# Tuning a nanobody against an ester cyclase

Our target is an ester cyclase from Enterobacteriaceae.

Here is its sequence: MLGKIKVLISEADKVVAYVVFEGIHNNEMHGYKPTGKKVRISLMMLLTIEGGKIKEKRAHFDYNDIVRQIS

And here is our starting nanobody, numbered sequentially along the chain: QVQLQESGGGLVQAGGSLRLSCAASGYTFSIIYMGWYRQAPGKEREFVAAIILGAVTYYADSVKGRFTISRDNAKNTVYLQMNSLKPEDTAVYYCAADTLGGPSLDYWGQGTQVTVSS

The predicted pose of the binder on its target:
């Protein structure tokens, strides 16, 4: 619910999820006061699955892309 | 290794306000998401509000315009300001967090009761 999965790819014990969050810039970030702008956060999650459970996750995103949307 | 503690729940008349707090401790620098969920008796836990990267907010439709989530990044504390409360807002409110990595996906607080009387 929090983010929309746009792409899901799996191979062996790895899952990659491309997830998009959309929200409003309502708190100070990177020296910018709240702007009220709509912000789209694209997140790449790499999951390692063991025994049907997530053993590890790593998240990657482009911070500068977010800053460009609020600057 | 993140611990979450909610506070600020209680009994309030319809139309009133409450402010919930969620303090995070432990391995907090990797938290990318903090949010609020609620569960009324006999119902599934439902999303209320979230703050992502300490700055970008998102709300359930049922609370938009009445609730405001914010974060004090220096204290690793998230707040939920609840205004214009209705009896249907009565629930146990849970704070949740998600981190960049590690074996656990979500961390949850113990919950705080909010009761709105008509």
């Amino acid at each position: 619910m929090l983010g929309k999965i746009k792409v899901l790819i799996s191979e062996a014990d790895k899952v990659v999820a491309y997830v998009v969050f959309e929200g409003i810039h309502n708190n100070e970030m990177h020296g910018y006061k709240p702007t009220g702008k709509k912000v789209r956060i694209s997140l790449m999650m790499l999951l390692t699955i063991e025994g049907g459970k997530i053993k590890e996750k790593r998240a990657h995103f482009d911070y500068n892309d977010i800053v460009r949307q609020i600057s | 290794q993140v611990q979450l503690q909610e506070s600020g729940g209680g009994l309030v008349q319809a139309g009133g306000s409450l402010r919930l707090s969620c303090a995070a401790s432990g391995y907090t620098f990797s938290i990318i998401y903090m949010g609020w969920y609620r569960q009324a008796p006999g119902k599934e836990r439902e999303f209320v509000a979230a703050i992502i990267l300490g700055a970008v907010t998102y709300y359930a439709d049922s609370v938009k315009g009445r609730f405001t989530i914010s974060r004090d990044n220096a204290k690793n504390t998230v707040y939920l300001q609840m205004n214009s409360l209705k009896p249907e807002d009565t629930a146990v409110y849970y704070c949740a967090a998600d981190t960049l990595g590690g074996p656990s996906l979500d961390y949850w607080g113990q919950g705080t009761q909010v009761t709105v009387s008509s």

Every structure and binding outcome we discuss is a computer prediction, with nothing measured at the bench.

## 1. G101I

The G101I substitution is predicted to be neutral for affinity. In the binder's CDR3, glycine and isoleucine alike only graze target K57, so the added side chain seems to find little to hold. The starting design remains our reference, the best so far.

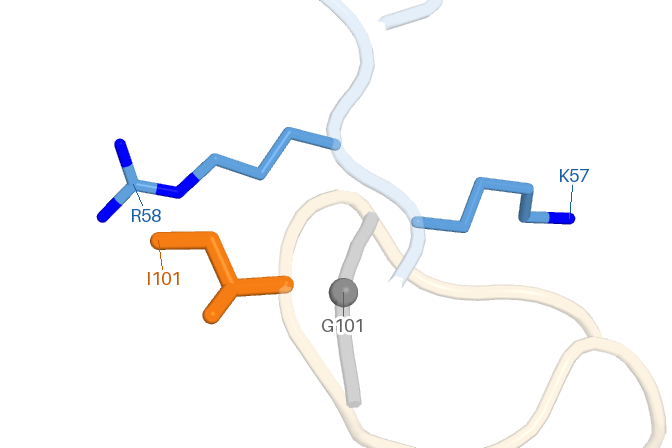
G101I beside target K57 and R58, with the old residue gray, the new one orange and the target's residues blue. Throughout, dashed lines are the polar contacts of just the one model drawn; the text goes by what most predictions agree on, which may be fewer bonds.

## 2. V56L/T57Y/S104A

V56L/T57Y/S104A improves predicted binding. In CDR2, L56 keeps valine's contacts with target G23, V39 and I41 and also reaches H25 and M29. Binder Y57 keeps the backbone-to-backbone hydrogen bond with target I24, gives up threonine's side-chain bonds, and lies against N27 as well as N26. In CDR3, A104 loses a faint touch on target K57.

Broader packing plausibly outweighs the lost bonds, though we cannot credit any one substitution. All three go into the new reference.

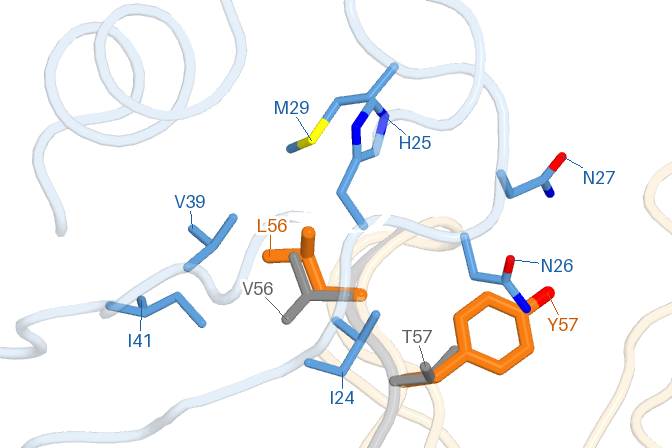
V56L and T57Y with target I24, H25, N26, N27, M29, V39 and I41.

## 3. L56S/L100I/G102S

The predicted consequence of L56S/L100I/G102S is greatly weakened binding. The mutant cannot be placed reliably, so we reason from the old contacts. Serine may be too small and polar to replace binder L56, while the CDR3 substitutions could disturb backbone bonds to target A59 and K57. We keep the reference.

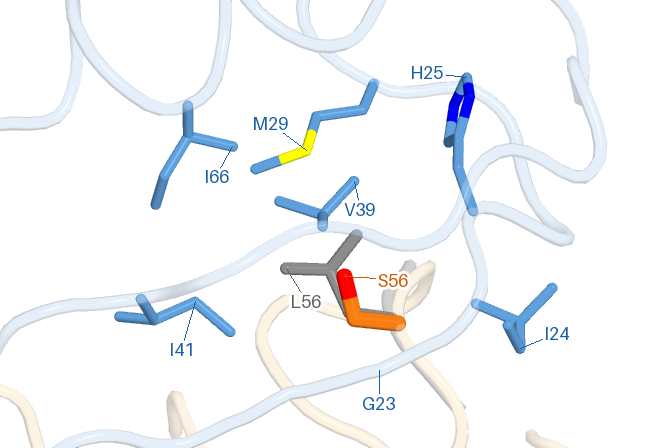
L56S laid onto the reference pose, among target G23, H25, M29, V39 and I41.

## 4. Y57S/G101W

Relative to the reference, Y57S/G101W is expected to bind worse. Binder S57 retains the backbone bond to target I24 and hydrogen-bonds to N26, but the ring's packing on N26 and N27 is gone. Binder W101 now rests against target R58. Perhaps those gains cannot repay the lost ring, although the two effects are entangled. Neither substitution is kept.

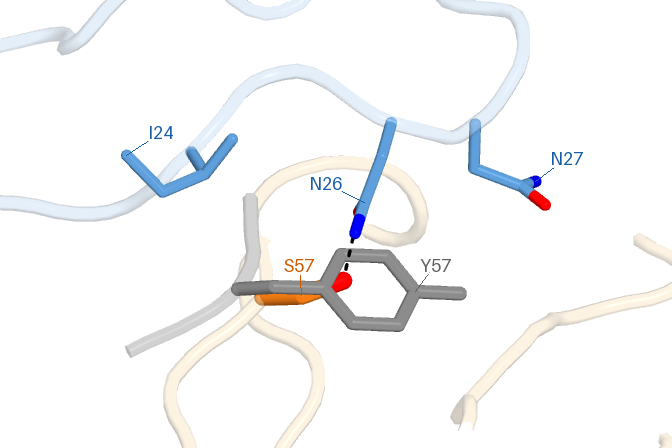
Y57S beside target I24, N26 and N27.

## 5. G54A/Y57Q

After G54A/Y57Q, the modelled interface is much less stable, and no dependable pose emerges. In the reference, the backbone of binder G54 bonds to target N27, and Y57 covers the same loop. Alanine may restrict the CDR2 turn, and glutamine lacks tyrosine's flat face. Either could matter, and the reference stands.

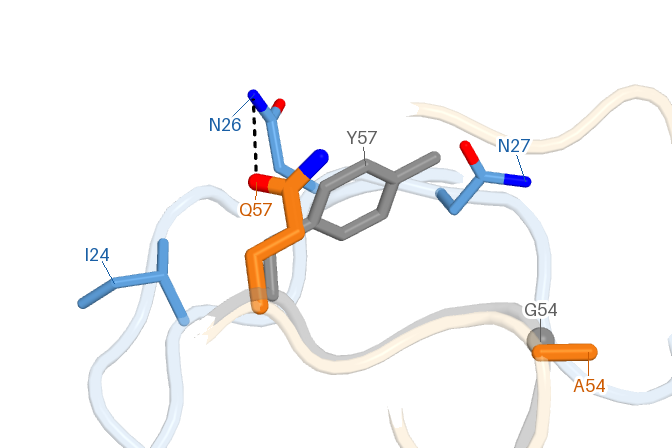
G54A and Y57Q near target I24, N26 and N27.

## 6. L56D/Y57T/G101I

Modelled with the target, the L56D/Y57T/G101I mutant appears to be a far weaker binder. Its placement is too uncertain to read contacts from. We might suspect D56, which puts a charge where leucine met the hydrophobic target residues M29, V39 and I41, but the binder also loses its Y57 ring. We set this mutant aside.

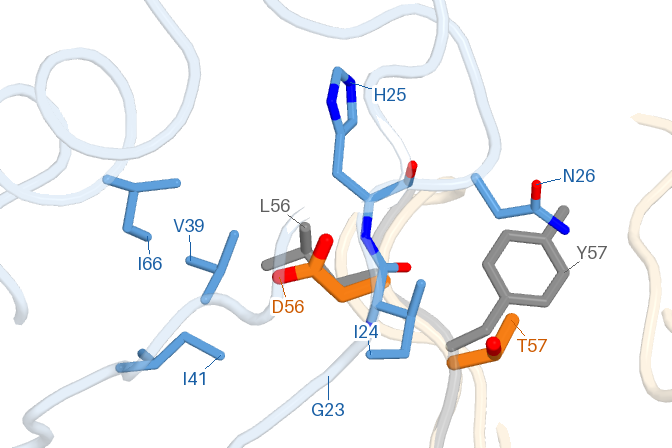
L56D and Y57T laid onto the reference pose, near target I24, H25, N26, V39 and I41.

## 7. Y58N

The Y58N substitution greatly enhances predicted affinity. This CDR2 tyrosine leans on target L2 and E22, whereas asparagine makes a hydrogen bond to the E22 backbone. A reasonable inference is that a compact polar group suits this spot beside the target's strand better than a bulky one. This mutant becomes the reference.

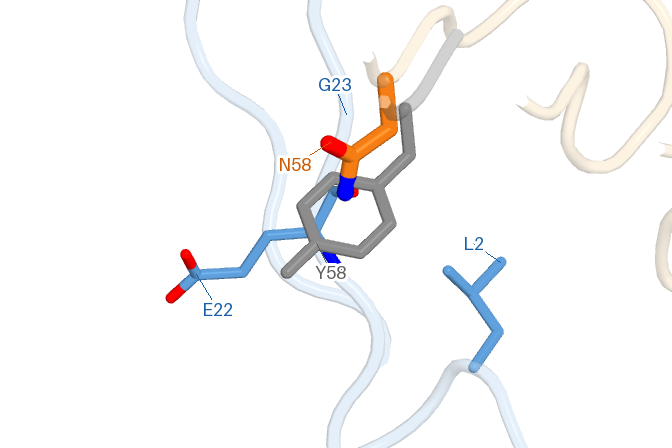
Y58N with target L2, E22 and G23.

## 8. A55L/Y57Q

A55L/Y57Q sharply weakens predicted binding and leaves us without a trustworthy pose. Binder A55 sits close against the target's loop, pairing with the backbone of N26 and N27 and touching M29. Leucine may crowd that space, but Y57Q again removes the ring, so the cause stays open. The reference is unchanged.

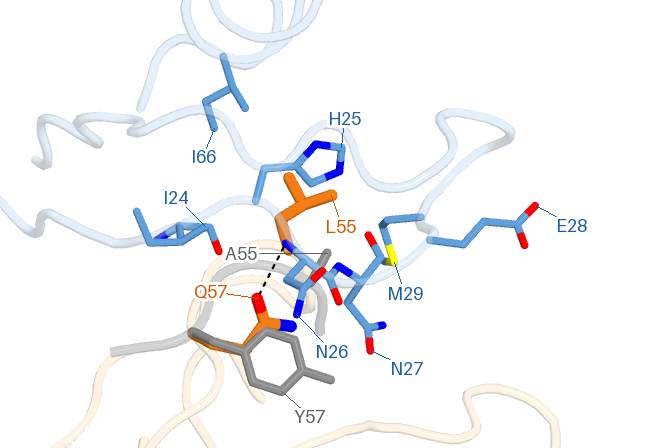
A55L and Y57Q along the target stretch from I24 to M29.

## 9. G102A

The computed consequence of G102A is much weaker binding. Binder G102 makes a backbone hydrogen bond with target K57, which alanine merely brushes. Notice how the effect spreads: binder T99 loses its backbone bond to target K57, and binder L100 its bond to target A59. One methyl group apparently upsets the fit of CDR3 along this strand, through crowding or restricted backbone angles. We keep glycine.

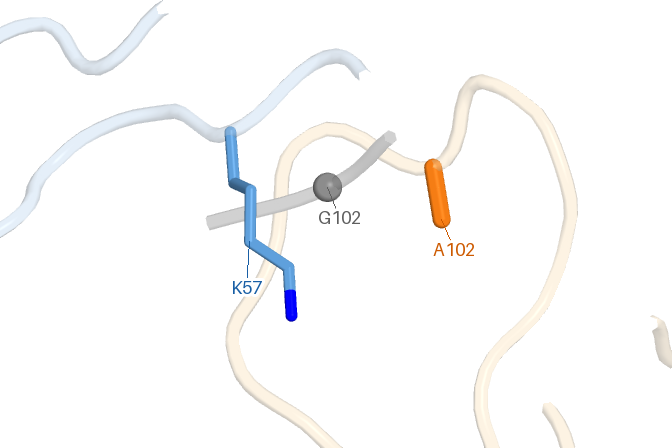
G102A beside target K57.

## 10. N58L/D98H/L105E

Relative to the reference, N58L/D98H/L105E is predicted to bind far worse. Binder L58 trades the bond to target E22 for packing on F21, E22 and G23. In CDR3, H98 loses aspartate's salt bridge to target K57, and E105 abandons leucine's contacts with target M1, M45, L47 and I54, a greasy patch presumably unsuited to a charge. The pose also shifts, and we cannot divide the blame. Nothing carries forward.

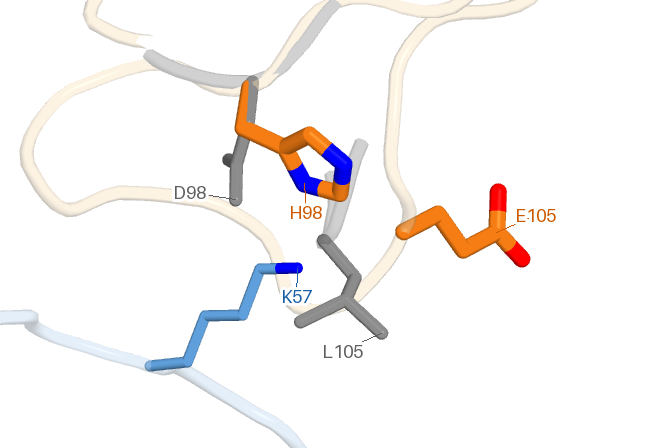
D98H and L105E near target K57, with the old binder laid onto the new pose.

## 11. I52L/G54P/G102Y

The interface after I52L/G54P/G102Y is predicted to be far less stable. No reliable structure tells us why, but both binder glycines made backbone bonds, to target N27 and K57 respectively. Proline constrains the backbone, and tyrosine adds bulk where even alanine was disfavored. The contribution of I52L is unknown, and we stay with the reference.

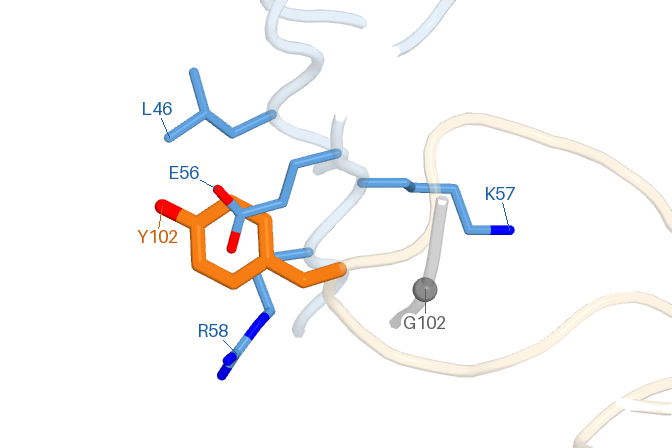
G102Y laid onto the reference pose, with target L46, E56, K57 and R58.

## 12. I32T

In the modelled complex, the I32T mutant seems a much weaker binder. This CDR1 isoleucine rests on target L43, while threonine finds no lasting partner. Binder Y33 also loses target F21, and binder L105 loses target M45 and I54, although a salt bridge appears between binder D106 and target K57. Isoleucine may therefore support hydrophobic packing beyond its own contact, and we retain it.

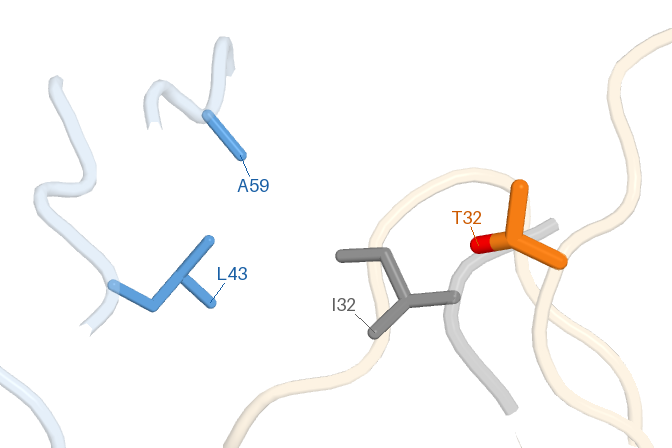
I32T with target L43 and A59.

## 13. I52V

The I52V substitution reduces predicted affinity. In the reference, this CDR2 isoleucine touches target L2 and I41; valine, one carbon smaller, touches F21 instead. Both meet hydrophobic partners, so the contacts alone do not settle the reason, but valine may fill the space less well. Isoleucine stays.

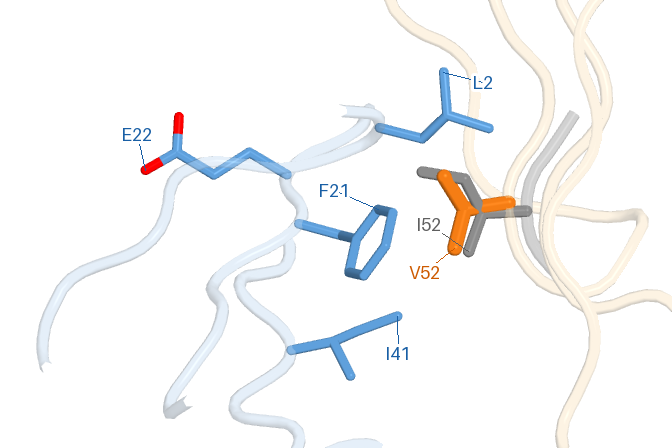
I52V among target L2, F21, E22 and I41.

## 14. Y57V

Y57V weakens computed binding. Valine preserves the backbone bond to target I24 and the packing on N26, but no longer reaches N27. New CDR3 contacts with target F21 and K57 do not make up the difference. Because binder position 57 changes alone here, we have better grounds to infer that the ring's reach matters. We keep tyrosine.

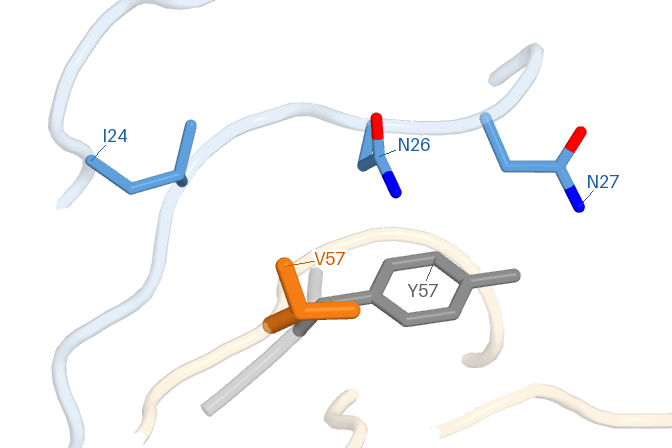
Y57V beside target I24, N26 and N27.

## 15. N58D/G101I

The predicted consequence of N58D/G101I is strengthened binding. Yet binder D58 loses the hydrogen bond to target E22 and only skims E22 and G23, while binder I101 hardly meets target K57. The contacts do not explain this gain. G101I alone was neutral in the starting design, which hints at N58D, but the background has since changed. Both substitutions enter the reference.

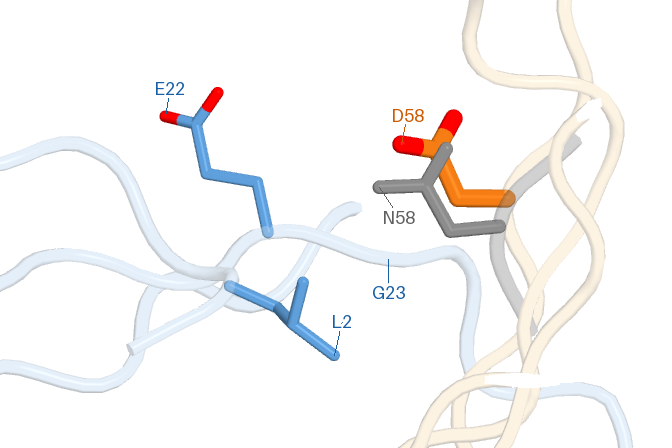
N58D with target L2, E22 and G23.

## 16. P103L/L105G

Relative to the reference, P103L/L105G is expected to bind worse. Binder position 103 makes only glancing contacts before and after. Binder G105 keeps a backbone bond to target K57, but loses the one to M1, along with leucine's packing on M1, M45, L47 and I54. Uncovering that patch is the likelier cause, though it is not tested alone. We keep neither substitution.

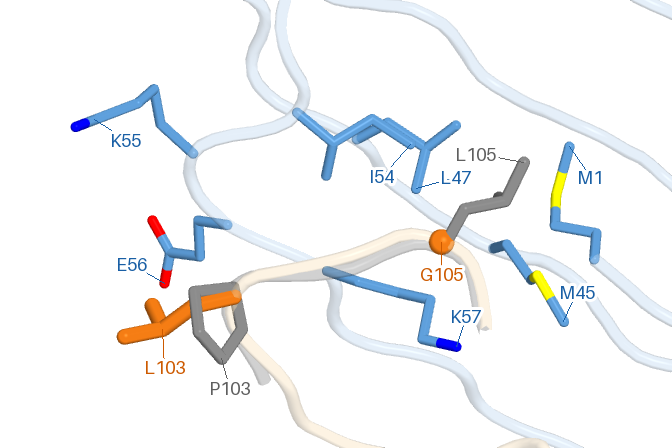
P103L and L105G with target M1, M45, L47 and I54 through K57.

## What this target wants

Our best design overall comes from mutant 15. It carries V56L/T57Y/Y58D/G101I/S104A and is predicted to bind far better than the starting nanobody.

Here is its sequence: QVQLQESGGGLVQAGGSLRLSCAASGYTFSIIYMGWYRQAPGKEREFVAAIILGALYDYADSVKGRFTISRDNAKNTVYLQMNSLKPEDTAVYYCAADTLIGPALDYWGQGTQVTVSS

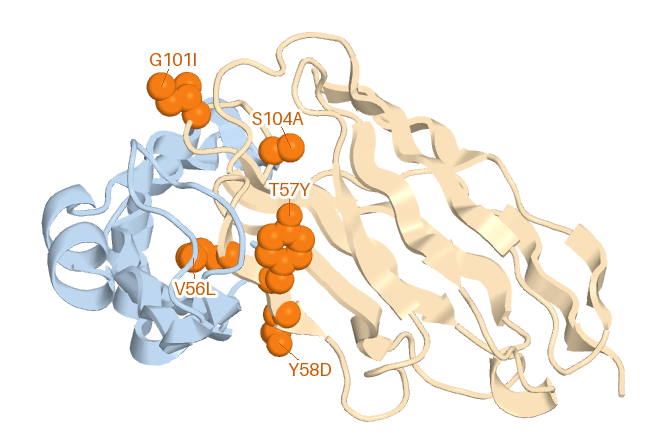
The whole final complex, with the target pale blue, the binder pale orange and the side chains that differ from the start as orange spheres.

The predictions favor two stretches of backbone hydrogen bonding, surrounded by hydrophobic packing. In CDR2, G54, A55 and Y57 bond to the target at I24, N26 and N27. Here the preferred binder has isoleucine at 52, leucine at 56, an aromatic ring at 57, and a compact polar residue, aspartate or asparagine, at 58.

CDR3 follows target K57 and A59, with glycine favored at binder position 102, while binder L105 covers target M1, M45, L47 and I54. In CDR1, hydrophobic I32 is preferred, and in the final model it joins Y33 against target F21.

What should we avoid? Single substitutions argue against adding a side chain at binder position 102, making 32 polar, or shrinking 52 or 57. With less certainty, because the changes come in combinations, the predictions also disfavor small polar or charged residues at 56, glycine or a charge at 105, and extra bulk at 54 and 55.